User: The target is a DUF1877 domain-containing protein.

Target sequence: MSMTLWLNIRDDETYESNGEDHSAVFYLQEPLDALADKLNVTPLSAFYDDTDVRYNMDETGEFDDAEEGWPASAANWFPAEAVLSSVSVILDHLQTNPEALTTTDGWKQEDVIEDLTDFKSELERAAAQSKTVHLCIVM

Starting minibinder: PPDEVSEYLARELLAYLEENSGPDDELDQLMIEVMRAYLEDPGDPDARRRVRYAARRVLARLAQ

A model of the two together, with the target as the first chain:
Amino acid sequence: MSMTLWLNIRDDETYESNGEDHSAVFYLQEPLDALADKLNVTPLSAFYDDTDVRYNMDETGEFDDAEEGWPASAANWFPAEAVLSSVSVILDHLQTNPEALTTTDGWKQEDVIEDLTDFKSELERAAAQSKTVHLCIVM
Amino acid sequence: PPDEVSEYLARELLAYLEENSGPDDELDQLMIEVMRAYLEDPGDPDARRRVRYAARRVLARLAQ
């Protein structure tokens, strides 16, 4: 079983997640961070959140996609606009520069483009509502 | 299906964490504590469950 990234959107003391996996972005973190630095934007890994992993390691055995998850105040959250800014710049670059990413382990640049396109759609909605978000690391 | 973590793997991952983490990295310190607790009592179901999560997280980091 691999790890992935879910986009969570904060709503006061709760949050919503559509539960869509974005594993290519997670596993290609190193080349994506290098690209972000080259493009002078905040790396996507700066918006990662480990709260879900951390709470699963601390709690007694109840894994719960239901109402008993961790509270929103336990995590770090970032303006959707900030995340959208980095995603947009990186996505545009990848769409106009084939083979810009050094890839590994079977993940392709097109997989990242698909993941970032999905992030961008959700981030535009969240940013329009001035919401905060994070890229949640999920098992 | 859960990947059981052997004591050997836990020792290897613990060594990696101890070599590559700083004292202010809260996640790394938690994972270190989880590995140590498992190695002290490998039969404890809670320790076994937690070490699977910690091992998965460290292995994923190494795969990045």
């Amino acid at each position: 079983m691999s790890m992935t990234l879910w986009l969570n959107i904060r709503d006061d003391e709760t949050y919503e997640s559509n539960g869509e996996d974005h594993s290519a972005v997670f596993y290609l973190q190193e080349p994506l961070d290098a690209l972000a630095d080259k493009l002078n934007v905040t790396p996507l890994s700066a918006f990662y959140d480990d709260t879900d992993v951390r709470y699963n390691m601390d709690e007694t055995g109840e894994f719960d996609d239901a109402e008993e998850g961790w509270p929103a105040s336990a995590a770090n959250w970032f303006p959707a606009e900030a995340v959208l800014s980095s995603v947009s710049v990186i996505l545009d670059h990848l769409q106009t520069n084939p083979e810009a990413l050094t890839t590994t382990d079977g993940w392709k640049q097109e997989d990242v483009i698909e993941d970032l396109t999905d992030f961008k759609s959700e981030l535009e909605r969240a940013a329009a509502q001035s919401k905060t978000v994070h890229l949640c690391i999920v098992m | 299906p859960p990947d059981e973590v052997s004591e050997y793997l836990a020792r290897e991952l613990l060594a990696y964490l101890e070599e590559n983490s700083g004292p202010d990295d809260e996640l790394d310190q938690l994972m270190i504590e989880v590995m140590r607790a498992y190695l002290e009592d490998p039969g404890d179901p809670d320790a076994r469950r937690r070490v699977r999560y910690a091992a998965r997280r460290v292995l994923a980091r190494l795969a990045q």

All structures and binding outcomes here are computed, not measured. Assume R57E/A60S is introduced. Is binding predicted to drop?

Expert: Yes, it is predicted to drop. Binder Arg57 pairs with target Asp50, and binder Ala60 rests against target Met3 and Phe26. The variant cannot be placed reliably. Glutamate may repel Asp50, but either change could be responsible.

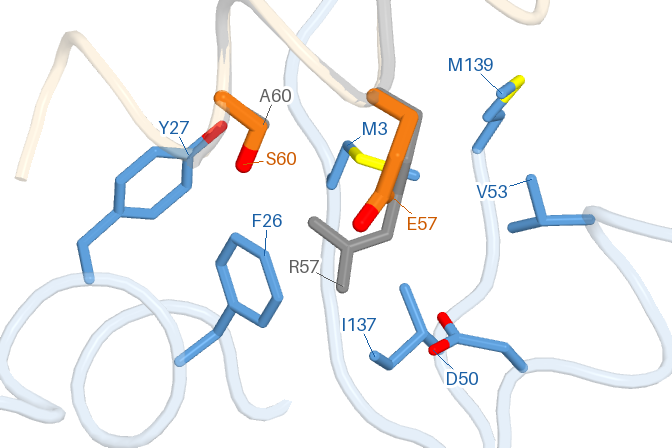
R57E/A60S overlaid on the earlier pose, with old side chains gray, new ones orange, and target residues, including Met3, Phe26 and Asp50, blue. In every panel, a dashed line is a polar contact in that particular model; the text counts only contacts that most of the models share.

User: Is L30Q a gain, a loss or neutral?

Expert: A predicted loss. Binder Leu30 lies against target Arg54, Met57 and Asp58. The new pose is uncertain, but a polar amide probably suits that methionine less than leucine does.

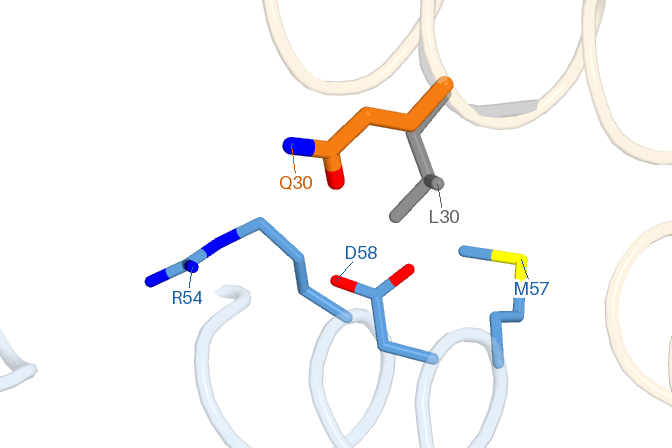
L30Q on the earlier pose, beside target Arg54, Met57 and Asp58.

User: Is weaker binding predicted for R50L/Y53M?

Expert: Yes, weaker binding is predicted. Binder Arg50 hydrogen-bonds to target Met57's backbone, which leucine's side chain cannot do, and binder Tyr53 covers target Asn56, Met57 and Met139. No dependable pose emerges, and the two effects remain entangled.

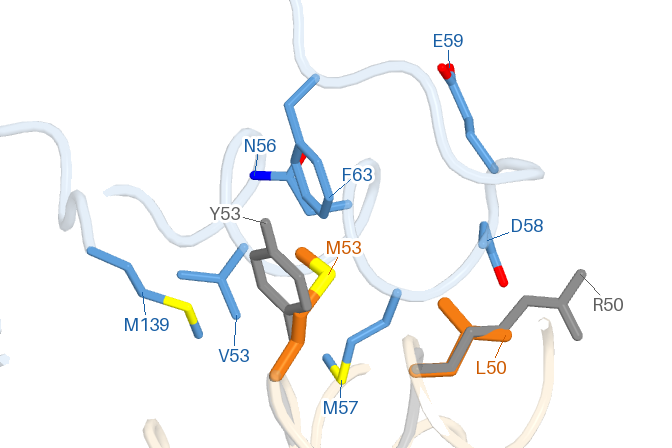
R50L/Y53M on the earlier pose, beside target Asn56, Met57 and Met139.

User: Is binding predicted to drop with L30E/Q64T?

Expert: Yes, a drop is predicted, with no settled pose. Binder Gln64 hydrogen-bonds to target Phe26 and Gln29, which shorter threonine may not reach. Binder Glu30 might also repel target Asp58.

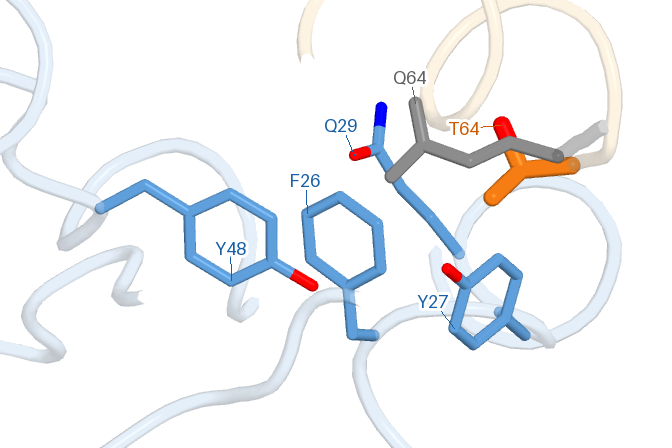
Q64T on the earlier pose, beside target Phe26 and Gln29.

User: How would you label D46G?

Expert: A predicted loss. Binder Asp46 only grazes target Thr60, so contacts explain little, and the variant's placement is unclear. Glycine may loosen the third helix.

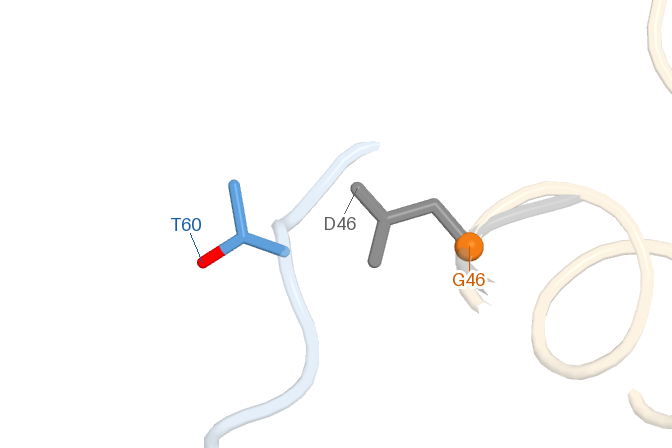
D46G on the earlier pose, beside target Thr60.

User: Is R57M expected to bind less well than the incumbent, still the starting design?

Expert: No, better binding is expected, and it becomes the incumbent. Binder residue 57 gives up target Asp50 and Val53, keeps Met3 and reaches Ile137, suggesting that this patch prefers a nonpolar chain. Binder Arg50 also gains a salt bridge to target Glu59.

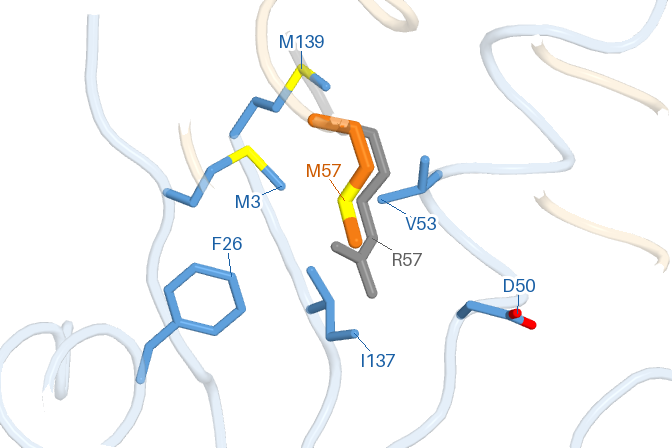
R57M with target Met3, Asp50, Val53 and Ile137.

User: Assume L30K comes next. Does predicted binding fall?

Expert: Yes, it is predicted to fall. Binder Leu30 sits against target Arg54 and Met57, whereas lysine yields no trustworthy pose. As with glutamine and glutamate, lost hydrophobic packing is a plausible cause.

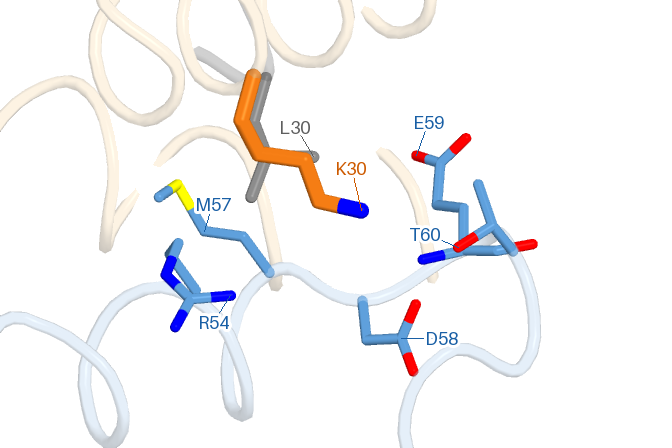
L30K with target Arg54 and Met57.

User: Gain, loss or neutral for E33R/V34I?

Expert: A predicted gain, and both changes carry forward. Two marginal contacts become closer: binder Arg33 forms a salt bridge with target Glu59, replacing a like charge, and the larger binder Ile34 meets target Met57.

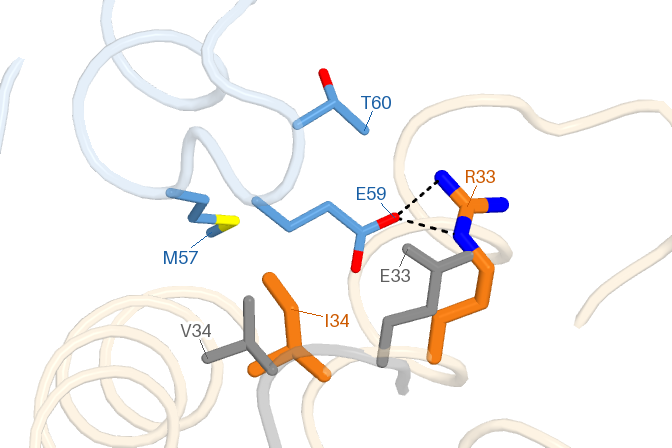
E33R/V34I with target Met57 and Glu59.

User: Would the reversal I34V be expected to weaken binding?

Expert: No, comparable binding is expected, and the incumbent stays. Valine only brushes target Met57, so isoleucine's closer fit seems dispensable, pointing to E33R as the source of the previous gain.

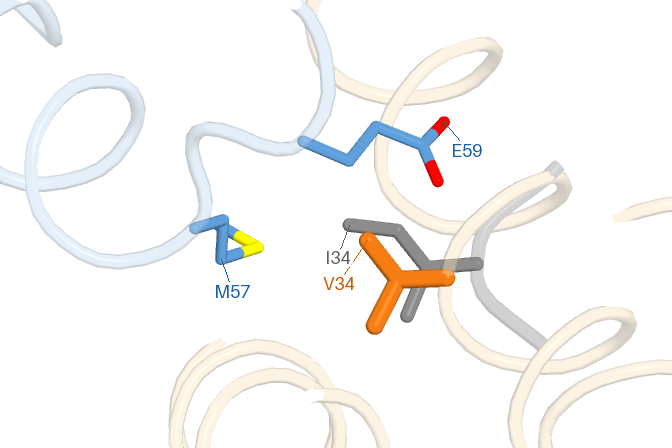
I34V with target Met57 and Glu59.

User: Suppose G22P/I34V/R56N is introduced. Is a drop predicted?

Expert: No, a rise is predicted, making this the incumbent. Binder Asn56 keeps arginine's contacts with target Met3 and Met139 and adds Met1. Binder Val34 touches target Met57, loop residue 22 still has no steady contact, and binder Arg33 loses its salt bridge. This variant alone cannot apportion credit.

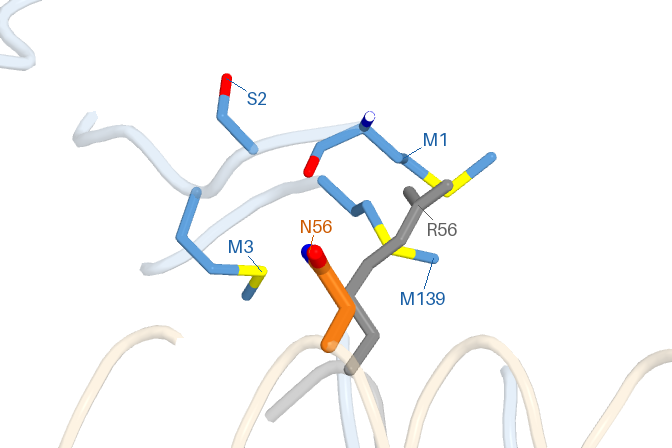
R56N with target Met1, Met3 and Met139.

User: Which label fits D46G/Y53K/A63L?

Expert: A large predicted loss, with no reliable pose. Binder Tyr53 hydrogen-bonds to target Asn56 and lies against two methionines, a role lysine probably fills poorly. Glycine in the helix, or extra bulk where binder Ala63 meets target Tyr27, could also contribute.

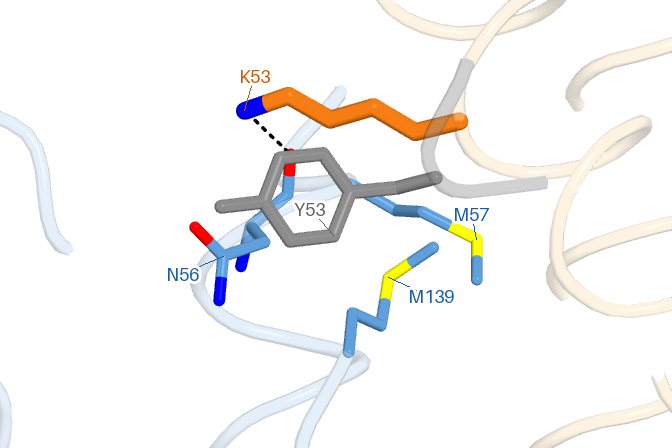
Y53K with target Asn56, Met57 and Met139.

User: Would E26P/Y53R/A60R be expected to trail the incumbent?

Expert: Yes, far weaker binding is predicted, and the pose is unresolved. The binder again loses Tyr53's ring. Arginine may crowd target Met3, Phe26 and Tyr27 where binder Ala60 fits, and proline may disturb the second helix, although binder Glu26 has no steady contact to lose.

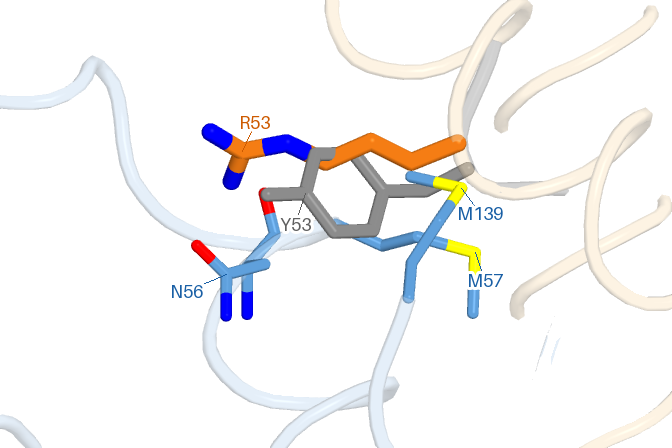
Y53R on the earlier pose, beside target Asn56, Met57 and Met139.

User: With Y8D, is binding predicted to drop?

Expert: No, it is predicted to rise, and Y8D is kept. Neither side chain steadily touches the target, so any effect seems indirect. Binder Arg52 gains target Met139, binder Met57 gains target Met3, and binder Gln64 bonds to target Glu30's backbone, while some other contacts lapse.

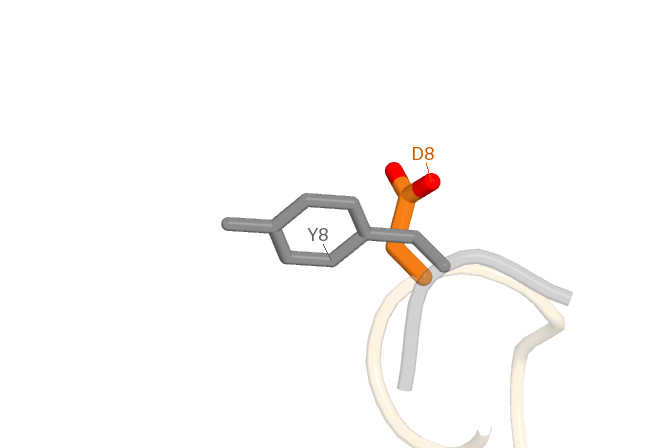
Y8D, with no target residue near enough to draw.

User: Label P1L/N56L as gain, loss or neutral.

Expert: A predicted loss. Binder Leu56 adds target Met1 and Ser2 to asparagine's contacts, and binder Leu1 skims Met1, but binder Arg52 leaves target Met139. Touching more residues need not mean fitting better.

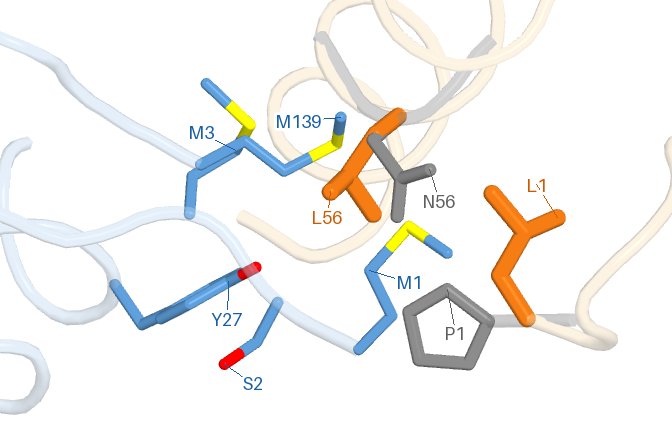
P1L/N56L with target Met1, Ser2, Met3 and Met139.

User: Would weaker binding be predicted for P1S?

Expert: No, comparable binding is expected, and the incumbent stands. Neither residue holds a target contact. That tolerance hints that N56L drives the preceding loss.

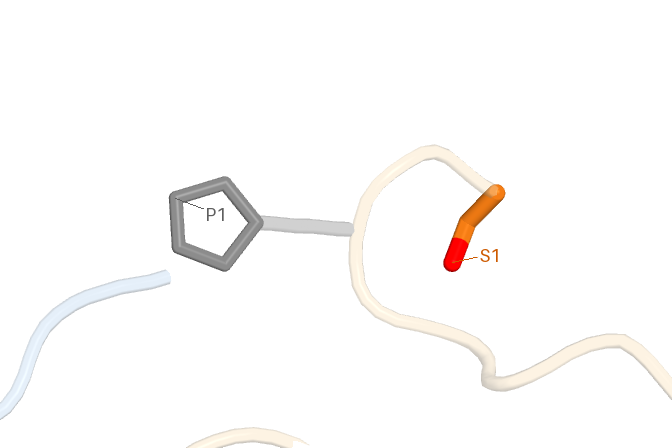
P1S, with the old binder overlaid on the new pose and no target residue nearby.

User: Assume N56R is made. Does predicted binding drop?

Expert: Yes, it is predicted to drop sharply. Arginine reaches target Met1, and binder Arg33 regains its salt bridge, yet binder Arg52 loses target Met139, binder Tyr53 its hydrogen bond to target Asn56, and binder Met57 target Ile137. The long, charged chain may unsettle its neighbors, which supports a role for R56N in the earlier gain.

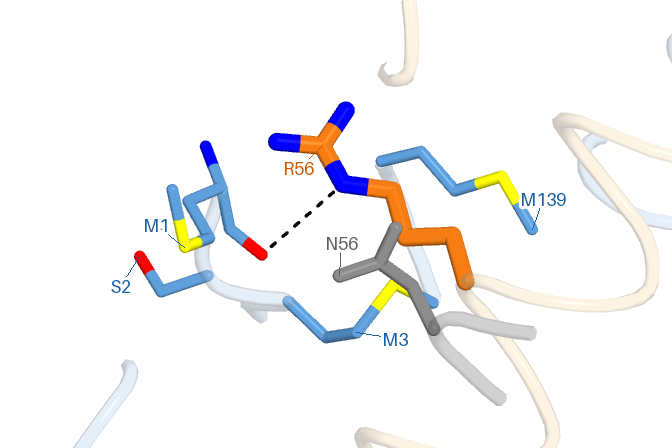
N56R with target Met1, Met3 and Met139.

User: Is R33E a gain, a loss or neutral?

Expert: A predicted loss. Binder Arg33 only just reaches target Glu59, and glutamate makes no lasting contact. Charge repulsion may matter here even without a salt bridge to break.

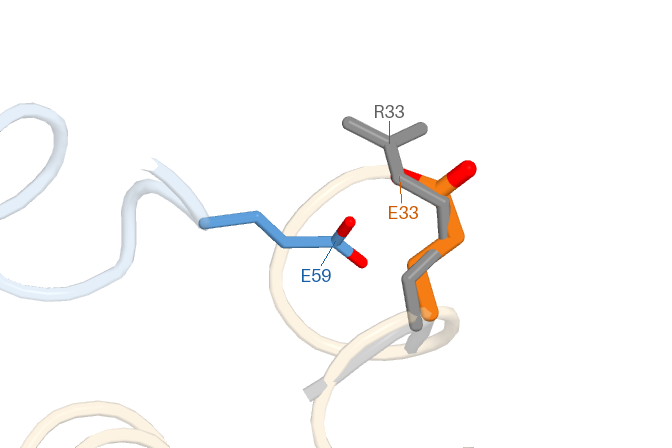
R33E with target Glu59.

User: Is P1Y/Q64F expected to bind less well than the incumbent?

Expert: Yes, weaker binding is predicted. Binder Phe64 lies along target Tyr27 through Glu30 but forfeits glutamine's hydrogen bonds to the backbone of target Phe26, Gln29 and Glu30. That probably outweighs new salt bridges to target Asp64, though binder Tyr1, with no steady contact, cannot be excluded as a cause.

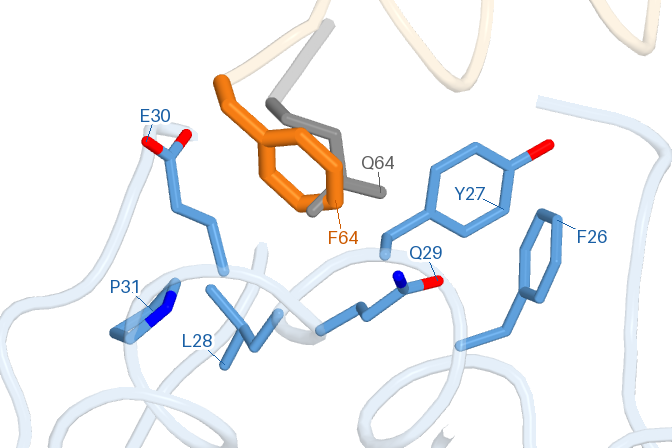
Q64F with target Phe26 through Pro31.

User: Which design is best overall?

Expert: The one carrying Y8D/G22P/E33R/R56N/R57M, which has a confidently modelled interface and is predicted to bind far better than the start.

Final sequence: PPDEVSEDLARELLAYLEENSPPDDELDQLMIRVMRAYLEDPGDPDARRRVRYAANMVLARLAQ

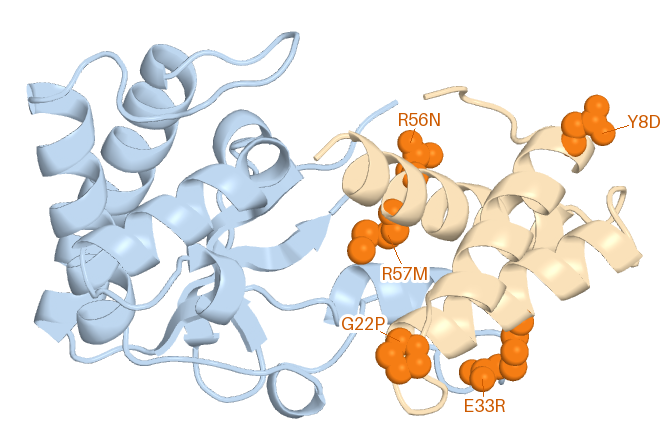
The final complex, with the target pale blue, the binder pale orange, and side chains differing from the start as orange spheres.

User: What does this target want from a binder?

Expert: The predictions favor a hydrophobic center on the binder's second and third helices. Binder Leu30, Met31, Val34 and Tyr53 gather around target Met57, with the tyrosine also hydrogen-bonding to target Asn56. Binder position 57 favors methionine, against target Met3, Val53 and Ile137.

Around that center, they favor compact asparagine at binder position 56, arginine over glutamate at 33 near target Glu59, and aspartate over tyrosine at 8, for unclear reasons. Alanines at 60 and 63, against target Tyr27, and a hydrogen-bonding glutamine at 64 look worth keeping, though these, like Tyr53, are only changed in combination.

They disfavor polar or charged residues at binder position 30, glycine at 46, and arginine, or probably leucine, at 56.